Binding a DUF4262 domain-containing protein with a 64-residue minibinder

What does a small protein meet when it lands on this target? Mostly a greasy helical surface, rich in leucine and methionine and dotted with charged side chains, with a strand edge and a loop alongside. The target is a DUF4262 domain-containing protein from unclassified Caudoviricetes, the tailed bacteriophages. Structures and binding outcomes alike are computed from models of the two proteins together; none has been measured.

Target sequence: MEDAIRLMLDLELMTKIEMYGYTMVGVFDPEGNDPGFVYTIGLTERGWPEVIMIGNIHPMIAEQFLADMIAKWGKAEKVIMGDNLDVIQFQDRSVHPIRVIDVNQNKAAENYAIQAKRFYPEHNVKYVQALIPDRFGRFPDEPEYDQSKQAQPIIK

Starting binder sequence: MEAKEAIEEFQKRFPGFKFSEKFLKRLAEILENNDFKTPEDVLEFLDAIIKAATKQGVIFSPEQ

Predicted starting complex, target first:
Amino acid sequence: MEDAIRLMLDLELMTKIEMYGYTMVGVFDPEGNDPGFVYTIGLTERGWPEVIMIGNIHPMIAEQFLADMIAKWGKAEKVIMGDNLDVIQFQDRSVHPIRVIDVNQNKAAENYAIQAKRFYPEHNVKYVQALIPDRFGRFPDEPEYDQSKQAQPIIK
Amino acid sequence: MEAKEAIEEFQKRFPGFKFSEKFLKRLAEILENNDFKTPEDVLEFLDAIIKAATKQGVIFSPEQ
């Protein structure tokens, strides 16, 4: 029953948001045709945009990357658009940025962060997209980025 | 069971945590807008949510 599933989701979302300040929803395509994605719900209550990360990244890794970035936003007391330095740390101790960009708001709401819009029907929810670099340090918003190797569709 | 009693039971499951008035109001509205058959059904439902919510992590939604 869709109503019971939606109710359970709403209660889980509101409790996690209350206890932890925000939470994350992960979506994957079981047929593998589209890249999976993860997005936040709850940052709206701070006056911040929700963050969407798209790509075939393990959801626990995507969660860690976003959580580390949002913790830095918390210490800075502001959203940091553009390159968020030293968020990604690999086992070899190299560090890499996450790039935060503006996106098409309607497309973000209708095609990606559907549960965030549904959870906040009376808010003007805003969205941003978090991008990770490829092995050459390039981001998807750069002309040489190869989407066929590491899909990160930009919400445009 | 009335929403007020269910909310008091929910709060007992998180001793030492102070839930906001906004949260408690929204919880009450959800409980009042749903047709639970017995008080035990409400408590079982709340227990399931408490267990899920105390586990930090990504929520996977099969429908988007």
């Amino acid at each position: 029953m869709e109503d019971a599933i939606r109710l359970m989701l709403d209660l889980e979302l509101m409790t996690k948001i209350e206890m932890y300040g925000y939470t994350m929803v992960g979506v994957f395509d079981p047929e593998g045709n589209d890249p999976g994605f993860v997005y936040t719900i709850g940052l709206t209550e701070r006056g911040w945009p929700e963050v969407i990360m798209i790509g075939n990244i393990h959801p626990m890794i995507a969660e860690q990357f976003l959580a580390d970035m949002i913790a830095k936003w918390g210490k800075a007391e502001k959203v940091i658009m553009g390159d968020n330095l030293d968020v990604i740390q690999f086992q070899d101790r190299s560090v890499h940025p996450i790039r935060v960009i503006d996106v098409n708001q309607n497309k973000a709401a209708e095609n990606y962060a559907i549960q965030a819009k549904r959870f906040y029907p009376e808010h003007n929810v805003k969205y941003v997209q978090a991008l990770i670099p490829d092995r050459f340090g390039r981001f998807p918003d750069e002309p040489e980025y190869d989407q066929s190797k590491q899909a990160q569709p930009i919400i445009k | 069971m009335e929403a007020k009693e269910a909310i008091e039971e929910f709060q007992k499951r998180f001793p030492g945590f102070k839930f906001s008035e906004k949260f408690l109001k929204r919880l009450a509205e959800i409980l009042e807008n749903n047709d639970f058959k017995t008080p035990e059904d409400v408590l079982e439902f709340l227990d399931a949510i408490i267990k899920a919510a105390t586990k930090q992590g990504v929520i996977f939604s099969p429908e988007q």

How does the starting binder cover that surface in the model? Its F14, F17, F19 and F23 gather around the target's M14, T15, E18 and M19. Its I30, F45 and I49 lie against the target's L7, M8, L11 and M14. Its last loop, from V58 to Q64, runs beside the target's strands, where the backbone of I59 pairs with the backbones of M24 and G26. Each variant below changes one or two binder residues in the running best, the most favorable design so far.

1. What happens when Q64M puts a greasy methionine in place of the polar glutamine at the binder's very end? Predicted binding is essentially unchanged, and the running best stays as it is. Q64 rests on the target's I114. M64 keeps that contact, adds F37 and N111, and its backbone hydrogen-bonds to Y39. The longer contact list brings no predicted gain, perhaps because a chain end is mobile and its contacts count for less.

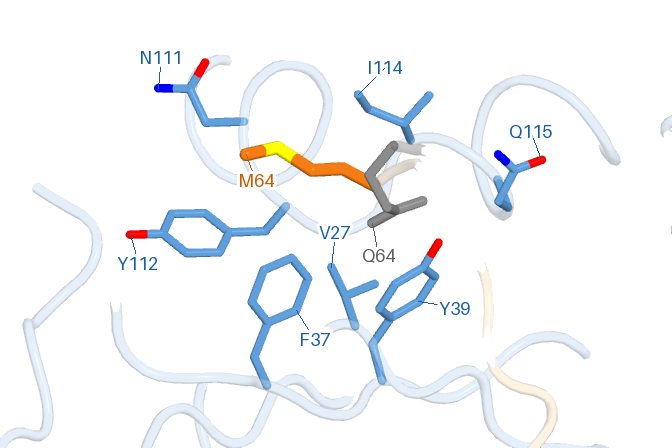
Q64M, with the old side chain in gray, the new one in orange, and the target's F37, Y39, N111 and I114 among the residues in blue. The close-ups each come from a single predicted structure, whose polar contacts are dashed; only those that persist from model to model count as bonds in the text.

2. Can the binder's last loop do without a greasy side chain at position 59? The mutation I59S tests this with a small, polar serine. Expected affinity is about the same, so the mutation is not carried forward. I59 packs against the target's E12, L13 and K16, while S59 hydrogen-bonds to E12 and K16 instead. The backbone pairing with M24 and G26 survives in both. A fair inference is that the new polar contacts offset the lost greasy ones.

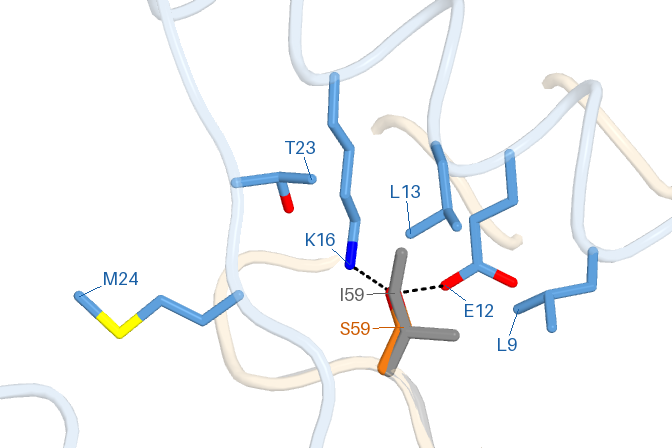
I59S, drawn with the target's E12, L13, K16 and M24 among its neighbors.

3. Would a greasy residue near the end of the binder serve better than a charged one? E63I replaces a glutamate in the last loop with isoleucine. The modelled interface neither improves nor deteriorates overall, and the running best stands. E63 only grazes the target's Q115, whereas I63 settles against E2, I5 and R6. Isoleucine gains greasy contact but gives up a negative charge that could attract R6, and the two may roughly cancel.

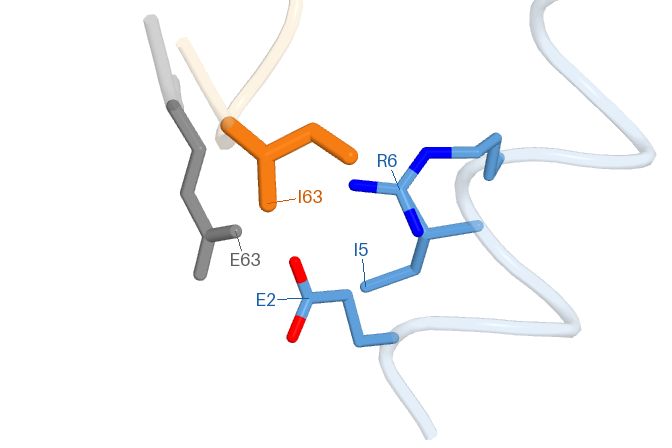
E63I, drawn with the target's E2, I5 and R6.

4. If serine is tolerated at position 59, what about a close relative of isoleucine? I59L keeps the side chain greasy and the same size, changing only its branching. Predicted binding is again level with the running best, which is kept. I59 touches the target's E12, L13 and K16; L59 touches L9 and E12. The backbone pairing with M24 and G26 is retained once more. Since isoleucine, serine and leucine all perform alike here, the shared backbone pairing may matter more than the side chain.

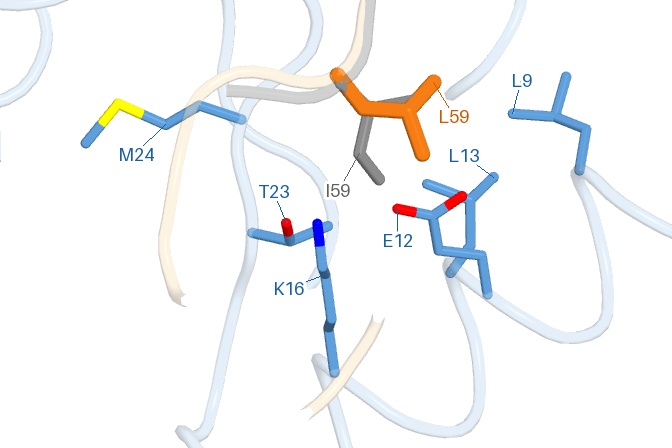
I59L, drawn with the target's L9, E12, L13 and K16 among its neighbors.

5. What if two polar positions on the phenylalanine-rich side of the binder change together? S20E + R26F puts a glutamate in the loop before helix 2 and a phenylalanine within that helix. Predicted binding is greatly reduced, and neither mutation is kept. In the running best, S20 hydrogen-bonds to the target's E18 through both backbone and side chain, and R26 lies against M14 and F119. For the variant, the model finds no placement it trusts, so there are no new contacts to read. Glutamate at 20 would bring a second negative charge close to E18, a plausible source of repulsion, but the pair cannot say which mutation does the harm.

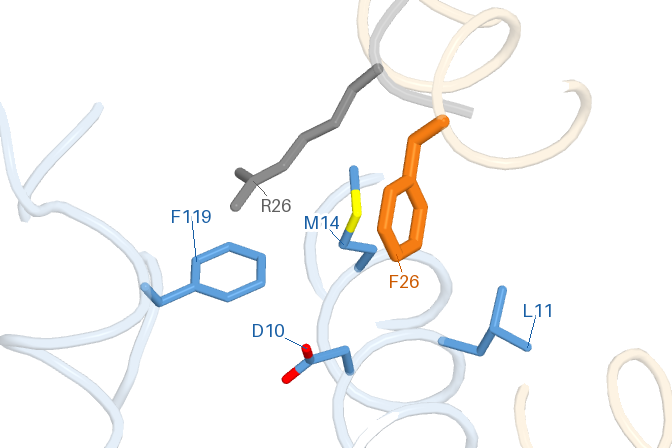
R26F, one of the two mutations in this variant, drawn with the target's M14 and F119 among its neighbors.

6. Does an extra aromatic ring on helix 2 help if position 26 stays positively charged? K22F + R26K asks exactly that. The modelled interface deteriorates, and the running best remains. K22 has no lasting contact with the target, while F22 reaches F119 and Y120. K26 holds the same two residues as R26 did, M14 and F119. So the variant adds contacts yet loses predicted affinity, and the contacts do not explain why. One backbone hydrogen bond, from A53 to the target's Y20, disappears, but that also happens in the harmless I59S variant.

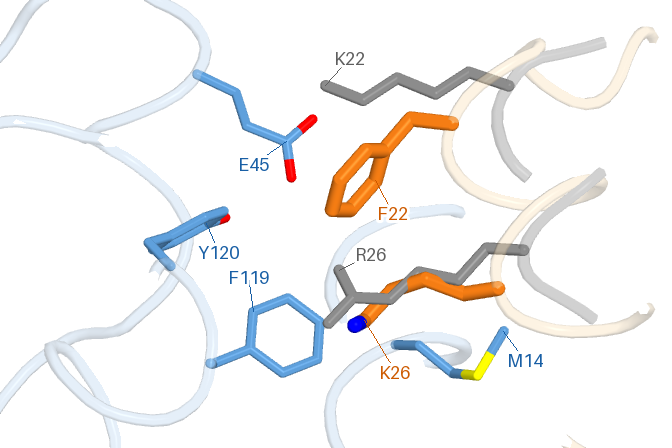
K22F and R26K together, drawn with the target's M14, E45, F119 and Y120.

7. What do a hydroxyl at position 60 and a trimmed side chain at position 63 do to the last loop? The variant is F60Y + E63A. Predicted binding is unchanged, and neither mutation is adopted. Y60 rests on the target's G26 and P59, just as F60 does. A63 loses the faint touch on Q115 but pairs backbone to backbone with F28, and the neighboring P62 now reaches F28 as well. Against that, A53 drops its hydrogen bond to Y20 and I59 its contact with K16. Gains and losses may simply balance.

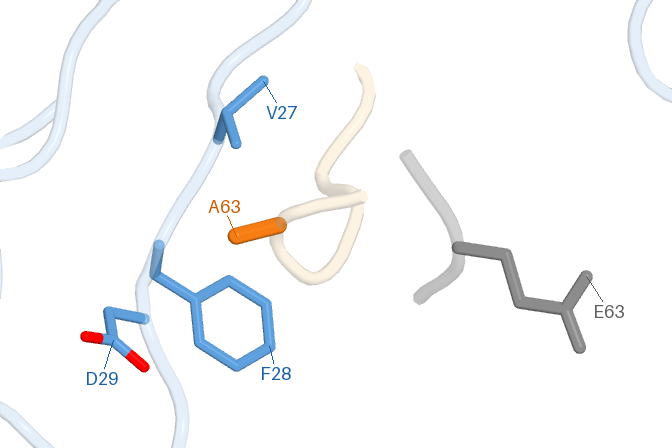
E63A, one of the two mutations in this variant, with the old binder laid onto the new pose beside the target's V27, F28 and D29.

8. How much does the binder depend on its positive charges at 26 and 55? R26K + K55E keeps the charge in helix 2 and reverses it in the loop after helix 3. Expected affinity stays about the same, so the running best is retained. K26 still lies on the target's M14 but lets go of F119. K55 hydrogen-bonds through its backbone to K16; E55 loses that bond and just brushes K16. The opposite charges of E55 and K16 may soften the loss. The variant also suggests that lysine at 26 is tolerable, at least in this pairing.

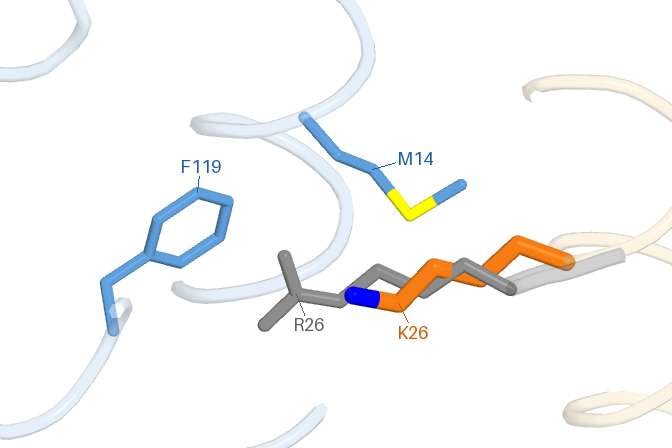
R26K, one of the two mutations in this variant, drawn with the target's M14 and F119.

9. What if position 60 gives up its aromatic ring altogether? F60M offers a flexible, greasy chain in the last loop. Predicted binding is improved, and M60 is carried forward into the running best. F60 covers the target's G26 and P59; M60 covers both and adds F28. P62 also gains F28, while A53 and I59 lose the same contacts as in the F60Y + E63A variant. What sets this variant apart is the direct reach of residue 60 to F28, which methionine's flexibility may allow.

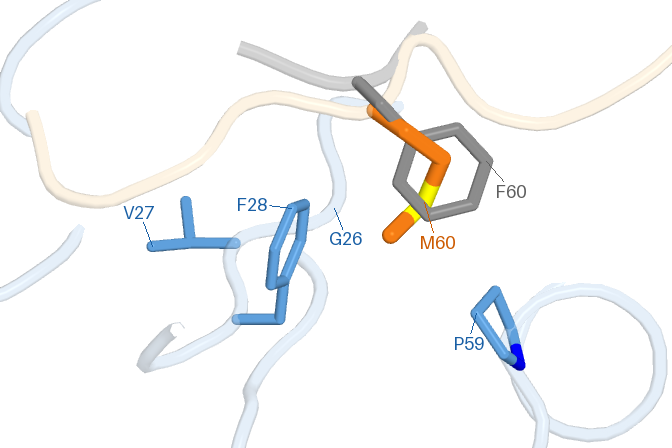
F60M, drawn with the target's G26, V27, F28 and P59.

10. Can two of the binder's phenylalanines become more polar? F10S + F23Y trims one in helix 1 and adds a hydroxyl to one in helix 2. Predicted binding is reduced, and both mutations are dropped. F10 scarcely meets the target's T15, and S10 meets nothing. Y23 keeps all the contacts of F23, with M14, T15 and E18, and gains a hydrogen bond to T15. Elsewhere, F14 loses M19, I30 loses L7 and A52 loses E12. Those losses fit a weaker interface, though the pair does not show which mutation causes them.

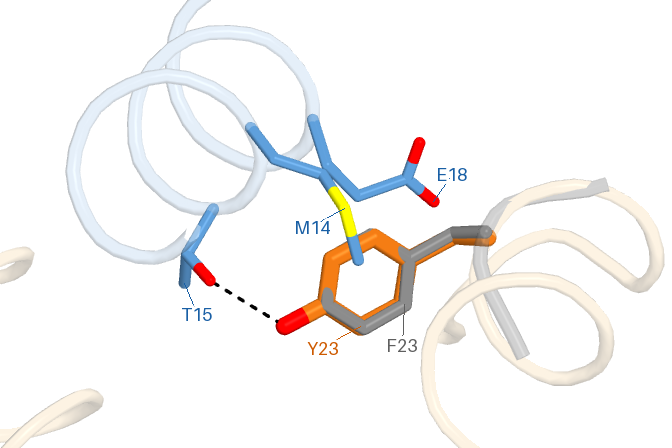
F23Y, one of the two mutations in this variant, drawn with the target's M14, T15 and E18.

11. Is the phenylalanine at position 10 needed at all? F10T changes it alone, to a small polar threonine. The predicted outcome is unchanged, and the running best stays as it is. F10's slight touch on the target's T15 goes, F14 loses M19, I49 loses M8 and A53 loses T15. In return, the side chain of R26 hydrogen-bonds to the backbone of F119, N34 reaches L7 and A48 reaches M8. A side chain with so little contact probably has little to lose.

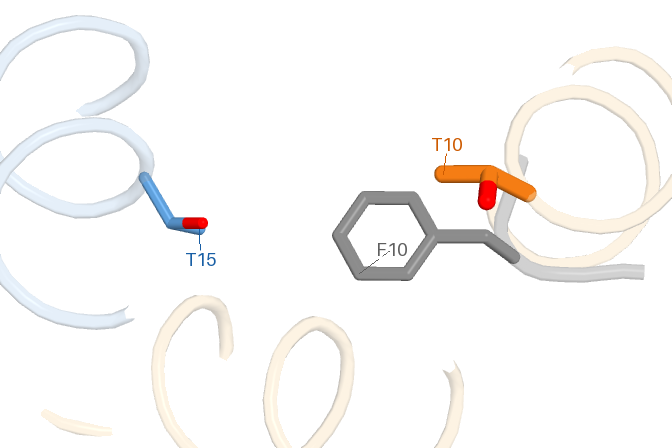
F10T, drawn with the target's T15.

12. What does a negative charge do in the middle of helix 2's contact surface? F23E swaps a large aromatic ring for glutamate. Predicted binding falls sharply, and the mutation is rejected. F23 sits on the target's M14, T15 and E18. With E23 the model no longer settles on a trustworthy placement, so there are no contacts to compare. The likely reason is that glutamate removes a greasy ring and sets a negative charge near the negative E18.

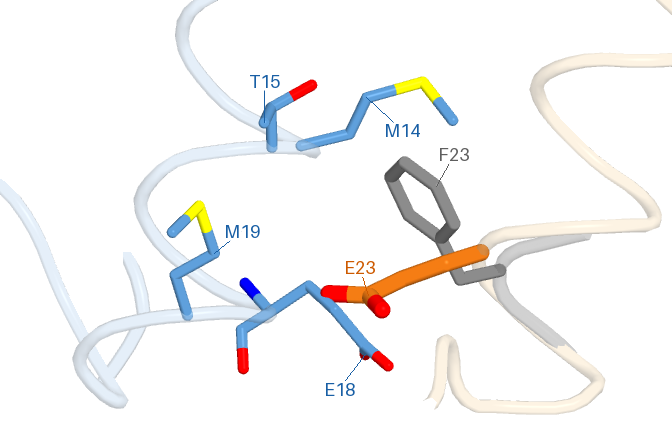
F23E, laid onto the earlier design's pose beside the target's M14, T15, E18 and M19.

13. Must the greasy residue at position 17 be aromatic? F17I keeps it greasy but makes it smaller, in the loop before helix 2. The modelled interface deteriorates, and F17 is kept. F17 lies on the target's E18 and M19, while I17 holds on to neither. R26, N34 and Q56 pick up F119, L7 and Y20, but I30 lets go of M14 and M60 of F28. Isoleucine may be too small to fill the space of the ring.

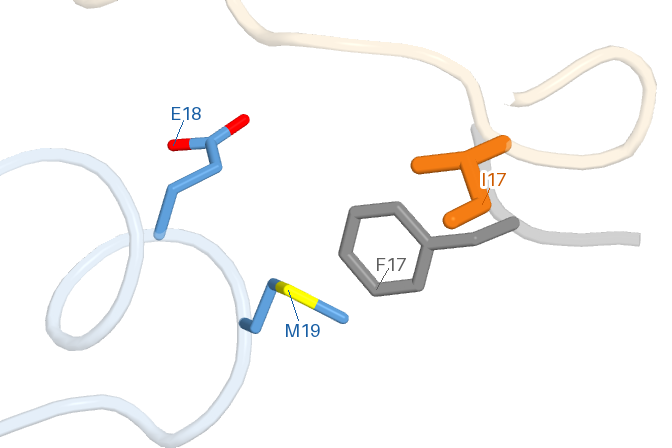
F17I, drawn with the target's E18 and M19.

14. What follows from adding a hydroxyl at position 14 while reshaping the greasy side chain at 49? F14Y + I49L changes the loop after helix 1 and the middle of helix 3. Predicted affinity is reduced, and the running best is unaltered. F14 rests on the target's M19, but Y14 keeps no lasting contact. I49 touches M8 and L11; L49 holds L11 and trades M8 for T15. I30 and F45 both lose L7, and A52 loses E12. Thinner greasy contact fits the result, but blame cannot be assigned to either mutation.

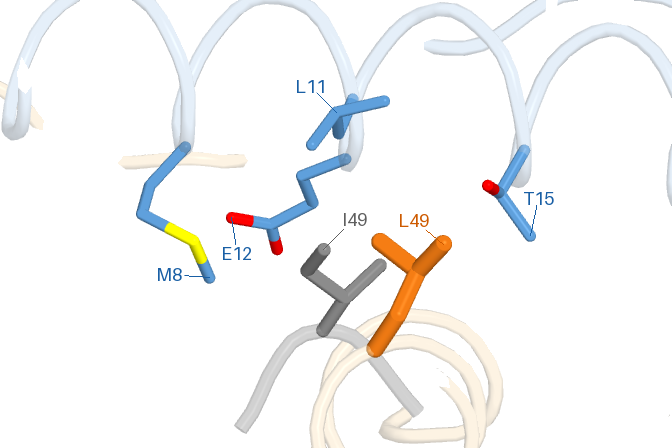
I49L, one of the two mutations in this variant, drawn with the target's M8, L11, E12 and T15.

15. And if position 49 becomes smaller while position 10 gains a charge? F10R + I49V puts arginine in helix 1 and valine in helix 3. Predicted binding is far worse, and neither mutation is carried forward. R10 finds no lasting partner on the target. V49 keeps L11 but loses M8, as might be expected of a shorter side chain. F14 also loses M19, yet that happens in the neutral F10T variant too. These modest losses do not account for so large a drop, and the two mutations remain entangled.

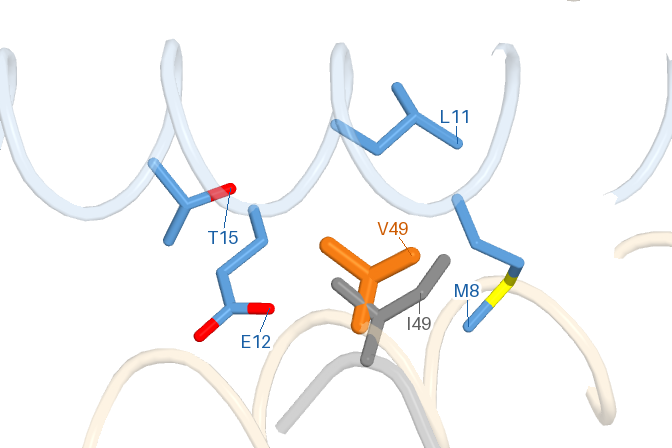
I49V, one of the two mutations in this variant, drawn with the target's M8, L11, E12 and T15.

16. What if position 60 takes the most rigid residue of all? M60P places a proline in the last loop, right before S61 and P62. The modelled interface improves greatly, and P60 enters the running best. Yet P60 itself makes less contact: M60 covers the target's G26, F28 and P59, and P60 only skims G26. The gains lie nearby, where V58 reaches V38, I59 reaches T23 and S61 hydrogen-bonds to Q115. S61 and P62 lose F28, and I30 loses L7. Proline may help by stiffening the loop rather than by touching the target.

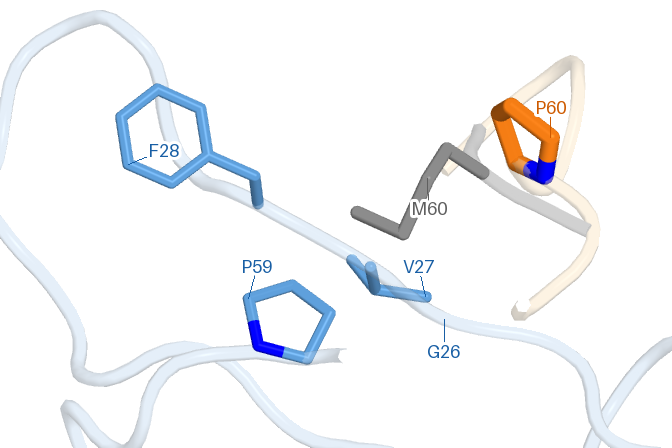
M60P, drawn with the target's G26, V27, F28 and P59.

17. Does the charge at position 22 matter? K22E reverses it, near the start of helix 2. Predicted binding is unchanged, and the running best keeps its lysine. K22 just grazes the target's E45, and E22 has no lasting contact at all. The only other change is that I30 regains L7. Losing a weak attraction to E45 seems to cost little at the rim of the interface.

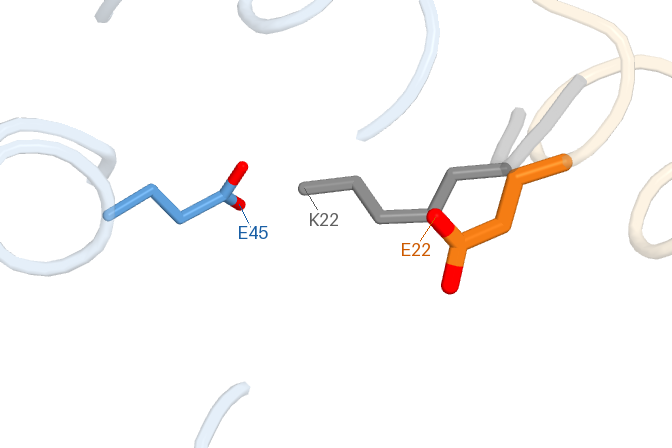
K22E, drawn with the target's E45.

18. Do two gentle swaps, each keeping its residue's character, add up to anything? R26K + I49L trades one positive residue for another in helix 2 and one greasy residue for another in helix 3. Predicted binding is improved, and both mutations are carried forward. K26 keeps the target's M14, and L49 keeps M8 and L11, exactly as their predecessors do. The differences lie elsewhere: F19 gains M19, the backbone of A52 hydrogen-bonds to K16, and I59 loses T23. A slightly better fit between the helices and the target is a reasonable inference, but the credit belongs to the pair.

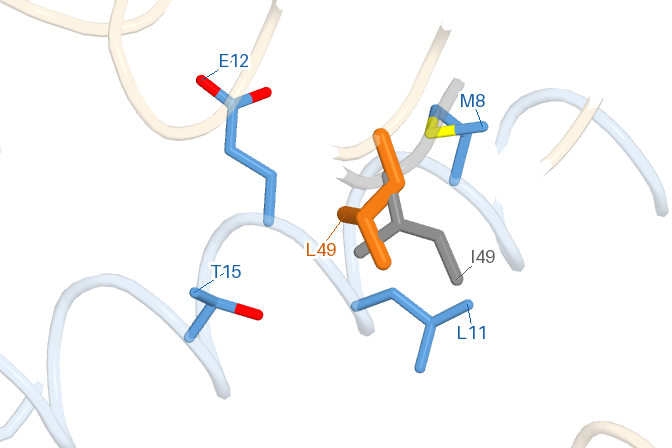
I49L, one of the two mutations in this variant, drawn with the target's M8, L11, E12 and T15.

19. Can the ring at position 19 carry a hydroxyl? F19Y makes that single small addition in the loop before helix 2. Predicted binding is greatly reduced, and F19 stays. F19 lies on the target's E18 and M19, whereas the model gives Y19 no placement it can trust. The added polarity may suit this greasy spot poorly, but the contacts do not explain so large an effect.

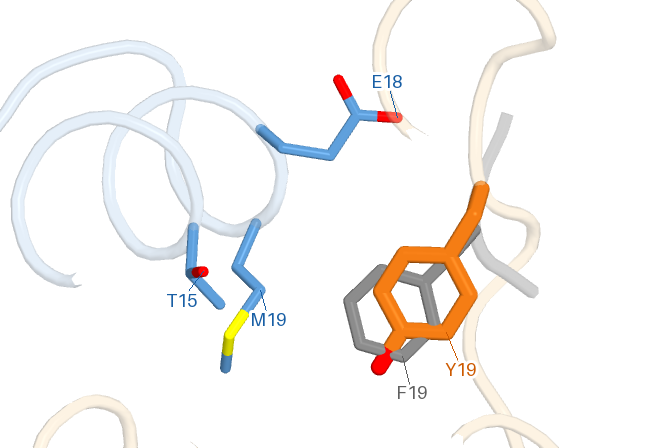
F19Y, drawn with the target's T15, E18 and M19.

Which design stands at the end? The overall best is the variant carrying R26K + I49L + F60P relative to the start, with position 60 having passed through methionine. Its predicted binding is far better than the starting design's, and its modelled interface is a confident one.

Final binder sequence: MEAKEAIEEFQKRFPGFKFSEKFLKKLAEILENNDFKTPEDVLEFLDALIKAATKQGVIPSPEQ

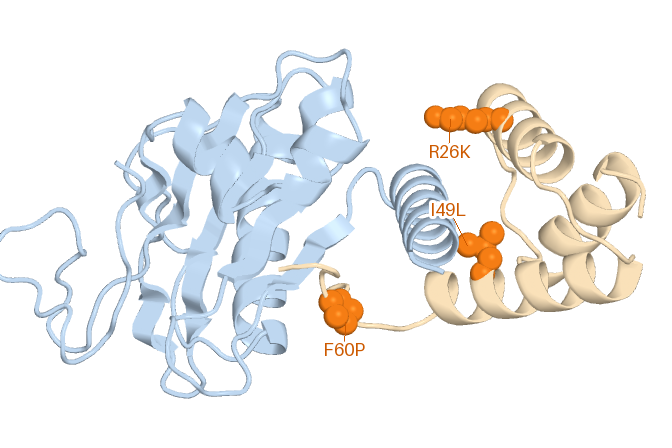
The whole final complex, with the target in pale blue, the binder in pale orange, and the side chains that differ from the start shown as orange spheres.

So what does this target want from a binder? Around the target's M14, T15, E18 and M19, the predictions favor plain phenylalanine at binder positions 17, 19 and 23. Isoleucine at 17, tyrosine at 19 and glutamate at 23 each lower predicted binding on their own. Tyrosine at 23 and at 14 appears only in weaker pairs, so phenylalanine is the safer choice there, with less certainty.

Against the target's L7, M8, L11 and M14, the predictions favor greasy side chains from helices 2 and 3. Leucine at 49 belongs to the best design but also to one weaker pair, and valine there was tried only beside F10R. Lysine at 26 is well supported; phenylalanine there was tried only beside S20E.

Along the target's strands, the predictions favor a last loop that keeps its backbone pairing with M24 and G26. Position 59 accepts isoleucine, leucine or serine, while position 60 gains from methionine and more from proline. Positions 10, 22, 63 and 64 look forgiving of at least some changes, so they offer less to win. The clearest thing to avoid is a negative charge at position 23, near the target's E18; glutamate at 20 invites the same worry, though it was never tested alone.